# Shaping a minibinder against a Pseudomonas C13 peptidase

The target is a peptidase C13 family protein from Pseudomonas: MRQRDKVLVVSACYSGGFIPPLKDERTLILTAARADRVSFGCSDDADFTYFGRALLANALNRTDDLSKAFELAKEEVRQREKEEGFEASEPQAWLPERVLAHWRTLRGQ

The starting binder has 91 residues: NRLRRYRVDVRAEYLRDGRRRVEDVTEPVLLAPDGSQVAMINDTPEKAPVLADALDLVADVAGAPEPVRREVPGRDGSARVLEVRVELLPQ

Predicted starting complex, target first:
Amino acid sequence: MRQRDKVLVVSACYSGGFIPPLKDERTLILTAARADRVSFGCSDDADFTYFGRALLANALNRTDDLSKAFELAKEEVRQREKEEGFEASEPQAWLPERVLAHWRTLRGQ
Amino acid sequence: NRLRRYRVDVRAEYLRDGRRRVEDVTEPVLLAPDGSQVAMINDTPEKAPVLADALDLVADVAGAPEPVRREVPGRDGSARVLEVRVELLPQ
């Protein structure tokens, strides 16, 4: 079975806790929250949390760099949290360079 | 944007403490033409290891006429039988 480069987006409360058991050099992981924080904004009609929507619907359409996309999504979530008076979820990331480089080649095609 | 959205269904069967366990997970995956992917885990994070074990199969299974069955080692060391189905979603 061929190992493949993967991006795993965990859109859940306390999702930062999934990084250690799942990370490897071919698995880039983005989580909607710190291991000890909740994540907000579930919607029945979008299948995404605030973080998932910010990342997949918006930021990935604006940049070909996953680390930049993550920072943009994190900033969008932080702004919405401030506007609604929610405690910061603090999204987390594991960003292996192999996957970052591969993603840049996909977007550049 | 070259990502297409798929539904991935995984059934995992394995033994734990001598008891048969069956877990089913269904999650969206975005798949690039070269087989690289973005997998999402929504409000069922305890199923993340099951999906992660199947991710290397997703590109091979996309387009198959029937679910694909493979035995893989689980992250806990147990042998797992995965049955994986990958279906293109409306874009």
């Amino acid at each position: 079975m061929r190992q493949r480069d993967k991006v795993l987006v965990v859109s859940a409360c306390y999702s930062g806790g999934f990084i250690p058991p799942l990370k490897d050099e071919r698995t880039l992981i983005l989580t909607a929250a710190r291991a000890d924080r909740v994540s907000f904004g579930c919607s029945d009609d979008a299948d995404f949390t605030y973080f998932g929507r910010a990342l997949l619907a918006n930021a990935l359409n604006r940049t070909d760099d996953l680390s930049k996309a993550f920072e943009l999504a994190k900033e969008e979530v932080r702004q919405r949290e401030k506007e609604e008076g929610f405690e910061a979820s603090e999204p987390q990331a594991w960003l292996p360079e192999r996957v970052l480089a591969h993603w840049r080649t996909l977007r550049g095609q | 944007n070259r990502l297409r959205r798929y539904r991935v269904d995984v059934r995992a069967e394995y033994l734990r403490d001598g008891r048969r366990r069956v877990e089913d997970v269904t999650e969206p995956v975005l798949l690039a033409p070269d087989g690289s992917q973005v997998a999402m885990i929504n409000d069922t994070p305890e199923k993340a290891p099951v999906l992660a074990d199947a991710l290397d199969l997703v590109a091979d299974v996309a387009g198959a006429p029937e679910p694909v069955r493979r035995e893989v080692p689980g992250r806990d060391g147990s042998a797992r039988v995965l049955e994986v189905r990958v279906e293109l979603l409306p874009q």

The site centres on the target strand running from K6 to V10. The binder's third strand pairs with it through backbone hydrogen bonds from Q37, A39 and I41. Alongside, the binder's first helix reaches target F18 at one end and forms salt bridges with target R4 and K6 at the other.

All structures and outcomes here come from computation, not from measurement. Each variant is built on and compared with the best design so far, called the reference, and its substitutions carry forward only if it does better.

## The paired strand and neighbouring helix

Is the D43M variant a weaker or stronger partner for the target?

Result: Weaker, the prediction suggests. Binder loop residue D43 only grazes target S11, whereas methionine rests against V10. However, binder A39 and I41 lose their backbone bonds to target V9, so the greasy contact seems to come at the expense of strand pairing.

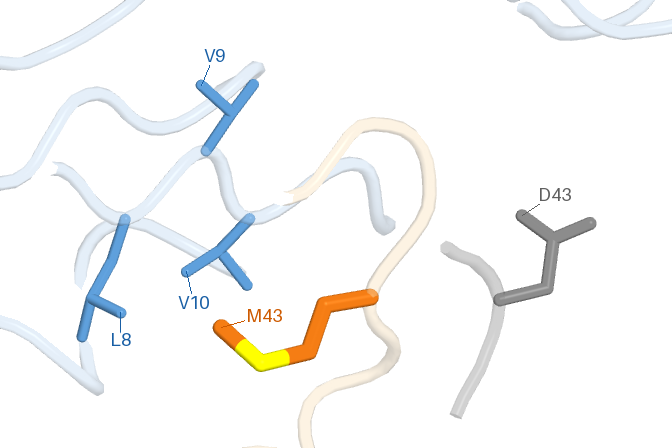
D43M near target L8, V9 and V10, with the old binder laid onto the new pose; old side chains are gray, new ones orange and target residues blue. The close-ups each come from a single predicted structure, whose polar contacts are dashed; the discussion ignores those that don't recur across predictions.

Where does the L55F variant land relative to the reference?

Result: Below it in predicted binding. Leucine in the binder's first helix lies against target K6, while phenylalanine only brushes K6 and L8. New hydrogen bonds appear elsewhere, but binder D56 leaves target Q3. The rigid ring may fit less well than leucine.

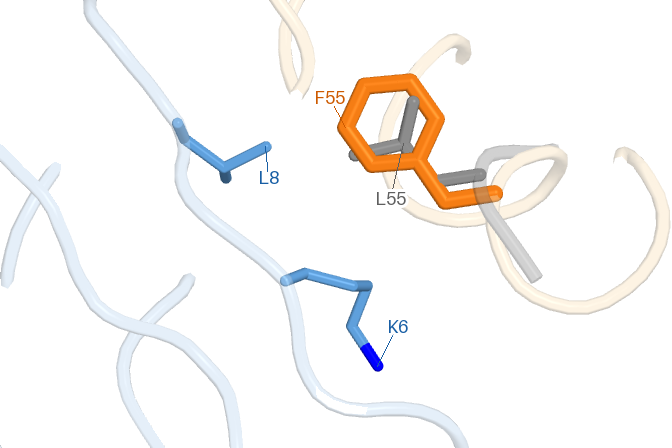
L55F with target K6 and L8.

Good or bad for binding: I41P with L55F?

Result: Bad, as modelled. Proline keeps the binder strand's contacts with target L8 and V10 but loses the backbone bonds to V9 and S11, consistent with its lack of an amide hydrogen. F55 meets target K6 and L8. Since L55F also loses alone, proline's share is uncertain.

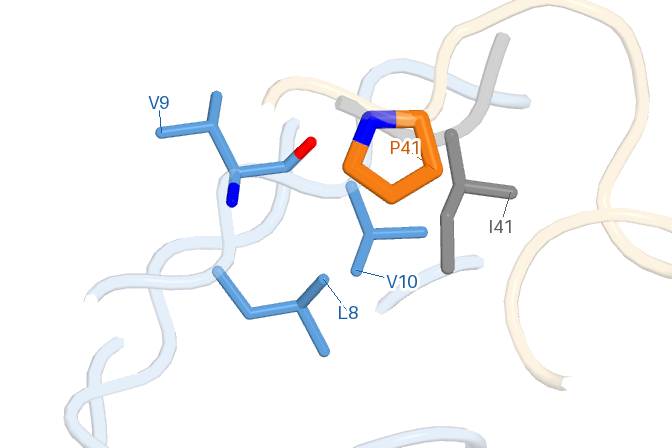
I41P with target L8, V9 and V10.

What is the net effect on binding of Q37K with D56I?

Result: A large predicted loss, with no reliable placement of the binder. In the reference, Q37 touches target K6 and pairs with V7, while D56 bonds to R4's backbone and bridges to K6. Adding a positive charge and removing a negative one near these basic residues may both hurt.

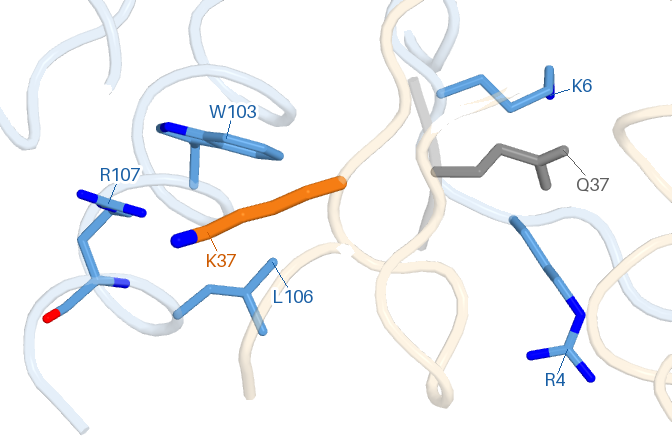
Q37K laid onto the earlier design's pose, with target R4, K6, W103, L106 and R107.

Does Q37A make the binder less sticky toward the target?

Result: No, it is predicted to be stickier, and Q37A joins the reference. Alanine gives up glutamine's contact with target K6, keeps the backbone bond to V7 and adds one to D5. Binder D56 also gains a backbone bond to target R4. A small side chain probably lets the pairing extend.

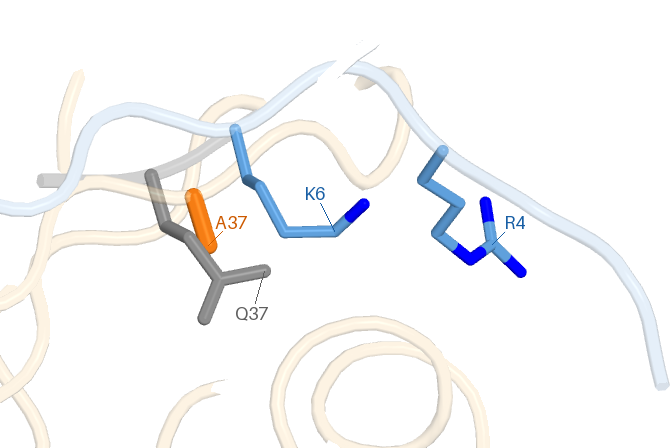
Q37A with target R4 and K6.

Do R2S and D56E together make a weaker or stronger partner?

Result: Apparently neither, in the model. Binder position 2 makes no lasting target contact either way. Glutamate at 56 preserves the hydrogen bonds to target R4 and the salt bridge to K6, suggesting that either acid serves. The reference stays.

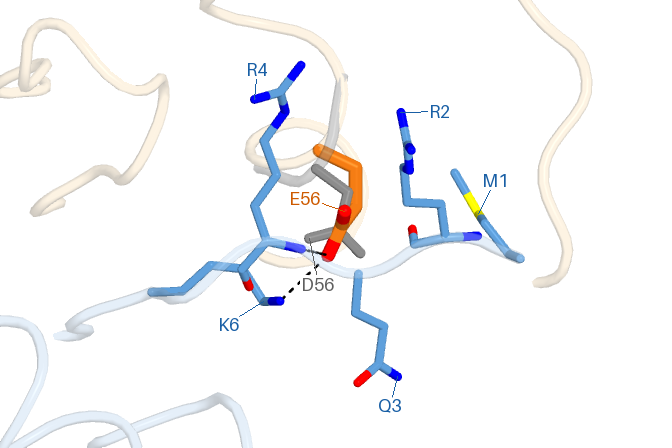
D56E with target M1, R2, Q3, R4 and K6.

Where does L55F land relative to the reference that carries A37?

Result: Below it, by prediction. Both leucine and phenylalanine touch target K6 and L8 here, so the ring gains no new partner, while binder V72 loses target M1.

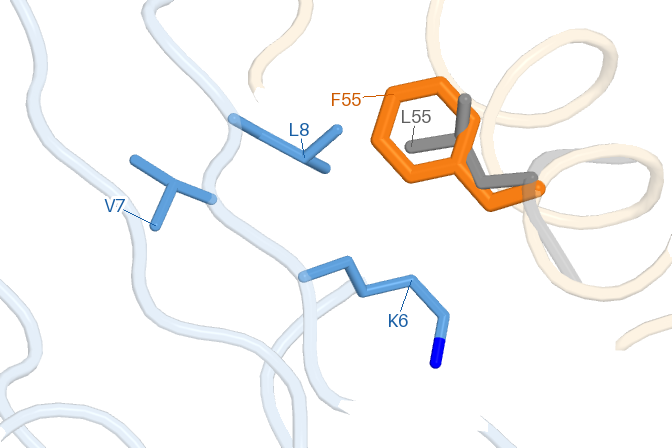
L55F with target K6, V7 and L8.

## The supporting strands and the loop after the paired strand

Good or bad for binding: V84M?

Result: Good, as computed, and V84M is kept. Neither side chain, on the binder's fifth strand, holds a contact with the target. Yet binder M40 gains target S11, and binder N42 reaches F48 and the backbone of D47. The effect is presumably indirect, perhaps a shift within the binder's fold.

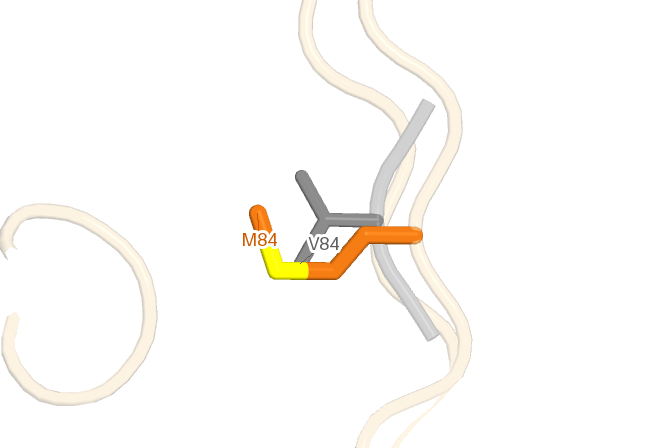
V84M, with no target residue close enough to draw.

What is the net effect of G35S with D43A?

Result: A large loss in predicted binding. Alanine removes a like-charge pairing between binder D43 and target D47 but scarcely reaches V10. Serine, like glycine, only skims target R4. Nearby, binder D34 and A37 lose backbone bonds to target R4 and D5, and M40 leaves S11. Glycine's flexibility may matter, though neither substitution is isolated.

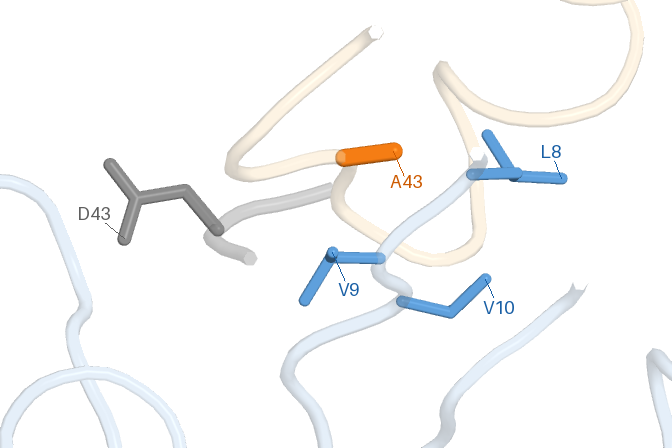
D43A near target L8, V9 and V10, with the old binder laid onto the new pose.

With M84 in place, does L55F make the binder less sticky?

Result: Yes, far less, the model predicts. Phenylalanine adds target L8 to leucine's contact with K6, but binder A37 loses its backbone bond to target D5. The ring may disturb that end of the pairing.

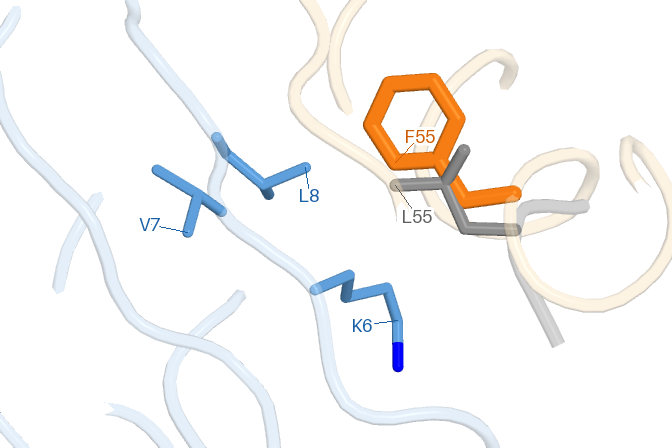
L55F beside target K6, V7 and L8.

Is the V61I variant a weaker or stronger partner?

Result: Neither, it appears from the prediction. This binder helix position makes no consistent target contact with either residue, which may be why the extra carbon goes unnoticed.

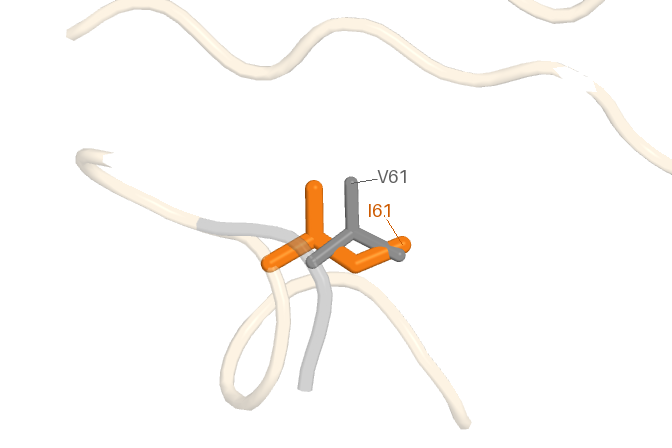
V61I, with no target residue within drawing range.

Where does M40I with L55F land relative to the reference?

Result: Below it in modelled binding. On the binder's paired strand, M40 reaches target V9, S11, F48 and L56; the shorter isoleucine retains only V9 and L56. F55 again adds target L8. L55F alone fares worse still on this reference, so the loss cannot be pinned on isoleucine.

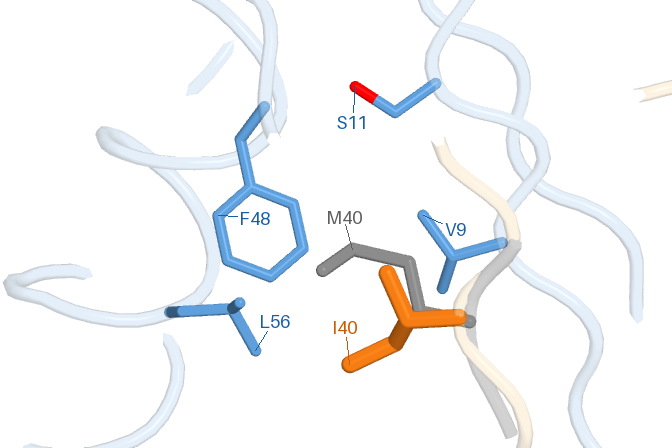
M40I with target V9, S11, F48 and L56.

## The helix face and the strand beside it

Good or bad for binding: P49A with R70E?

Result: Good, by prediction, and both are carried forward. Alanine in the binder's helix loosens proline's contact with target L22, while position 70, on the fourth strand, stays clear of the target. Binder N42 trades target D47 and F48 for a hydrogen bond to C42's backbone. A more regular helix or the charge reversal could help, but the contacts do not settle it.

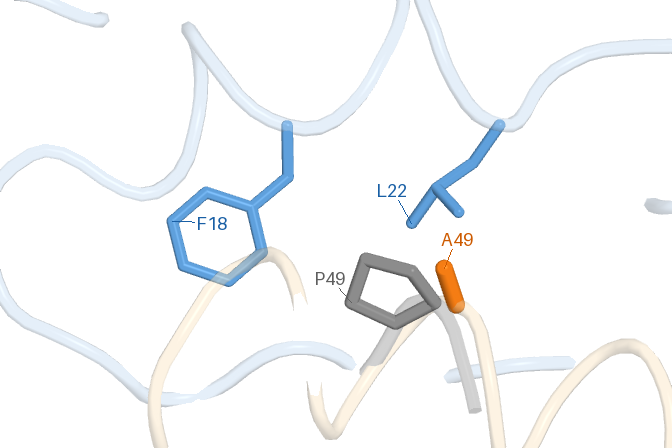
P49A with target F18 and L22.

What is the net effect of A48L with A59L?

Result: A large computed loss. Binder A48 touches target F18, and leucine adds V10 and L22. At the helix's other end, L59 presses on target R4, which alanine only grazes. Despite the added contact, one or both leucines may be too bulky for the helix to sit well.

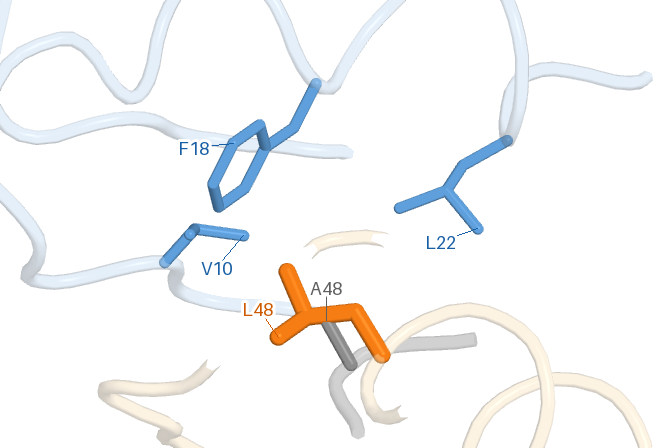
A48L with target V10, F18 and L22.

Does L55M make the binder less sticky?

Result: No, it is predicted to be about equally sticky, and the reference keeps leucine. Methionine lies against target K6 just as leucine does. Its flexible chain may adapt where a ring cannot.

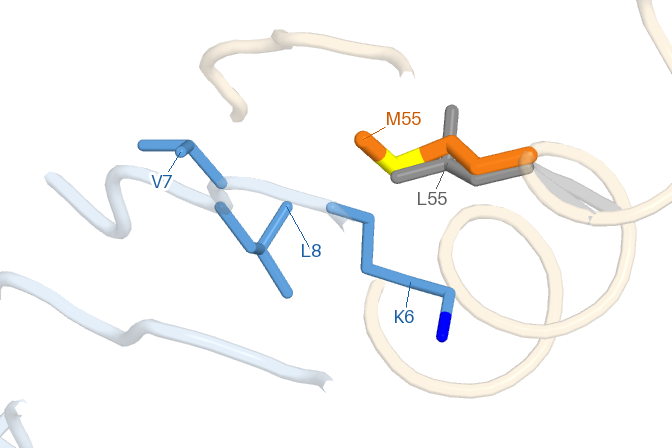
L55M with target K6, V7 and L8.

Is the A39L variant a weaker or stronger partner?

Result: Much weaker, the model indicates. Leucine keeps this binder strand position's backbone bonds to target V7 and V9 and adds contact with L8. Binder I41 gains target L8 and V10, but N42 loses S11 and its bond to C42. The bulk plausibly shifts the strand and the loop that follows.

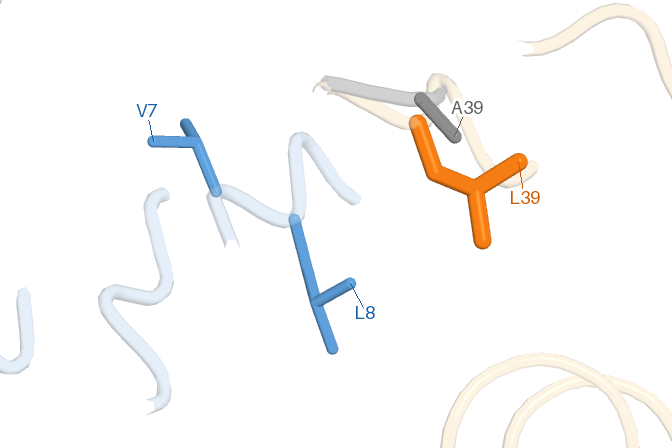
A39L with target V7 and L8.

Where does A37R with P45D land relative to the reference?

Result: Far below it in the prediction, which finds no trustworthy bound arrangement. In the reference, binder A37 pairs with target D5 and V7, and P45 rests on F18. Arginine could crowd the pairing, and aspartate is a poor match for an aromatic face; either might be responsible.

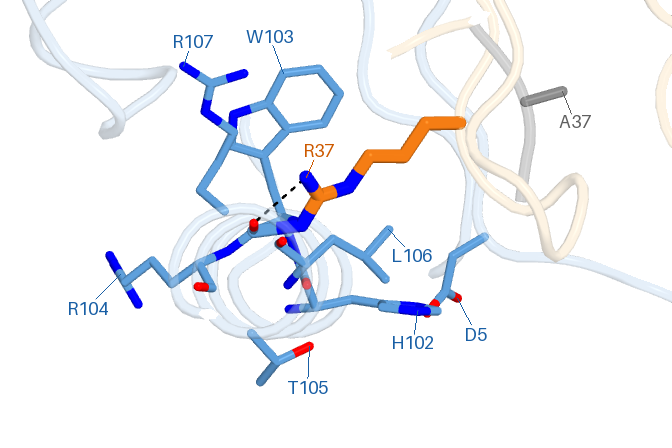
A37R with target D5 and H102 through R107.

Good or bad for binding: L55F with S78T?

Result: Very bad, as modelled. Position 78, on the binder's fifth strand, stays off the target. F55 adds target L8 to K6, and binder I41 gains L8 and V10, but N42 loses S11 and C42. Phenylalanine is the likelier cause, given its earlier losses alone.

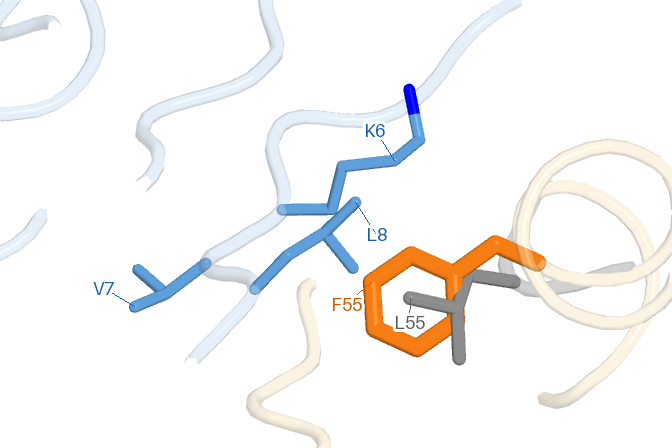
L55F next to target K6, V7 and L8.

What is the net effect of V38Y with D60R?

Result: A net loss in predicted binding. Tyrosine on the binder's paired strand keeps valine's contacts with target V7 and W103 and adds V9. Arginine in the helix forfeits D60's salt bridge to target R4. That is a plausible cause, although tyrosine is not tested separately.

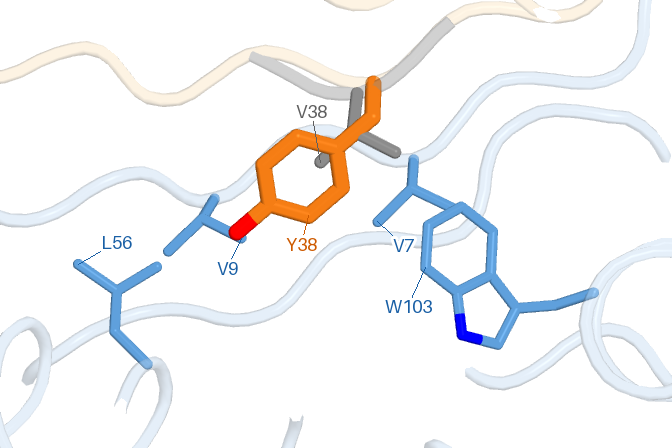
V38Y with target V7, V9, L56 and W103.

## The interface as a whole

The best design carries Q37A, P49A, R70E and V84M: NRLRRYRVDVRAEYLRDGRRRVEDVTEPVLLAPDGSAVAMINDTPEKAAVLADALDLVADVAGAPEPVREEVPGRDGSARVLEMRVELLPQ

Its predicted binding is far better than the starting binder's, and its interface is modelled with confidence.

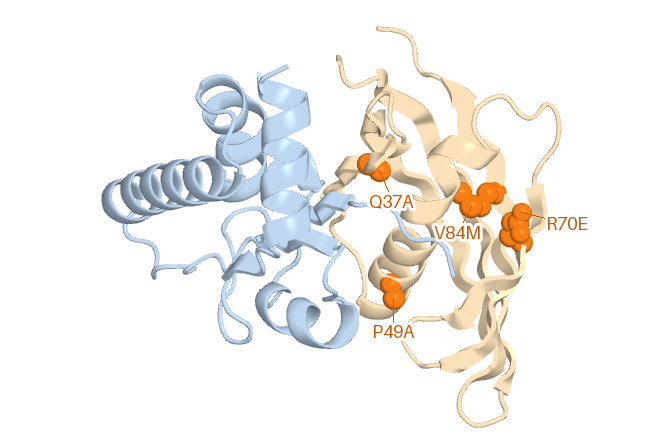
The whole final complex, with the target pale blue, the binder pale orange and side chains that differ from the start as orange spheres.

The predictions favor a binder strand whose positions 37, 39 and 41 pair with the target backbone from D5 to S11, with small alanines at 37 and 39. Nonpolar V38 covers target V7 and W103, M40 reaches V9 and L56, and N42 bonds to the backbone of C42 and D44. On the binder's helix, they favor compact P45 and A48 against target F18, leucine or methionine at 55 against K6, and acids at 56 and 60 facing K6 and R4. M84 helps, apparently indirectly, and A49 and E70 help as a pair.

The predictions disfavor phenylalanine at binder position 55, leucine at 39 and methionine at 43. Long basic residues at 37, proline at 41, leucines at 48 and 59, and removal of the helix's acids are also suspect, though tried only in combinations. Against this target, extra bulk is generally not predicted to pay, even when it adds contacts.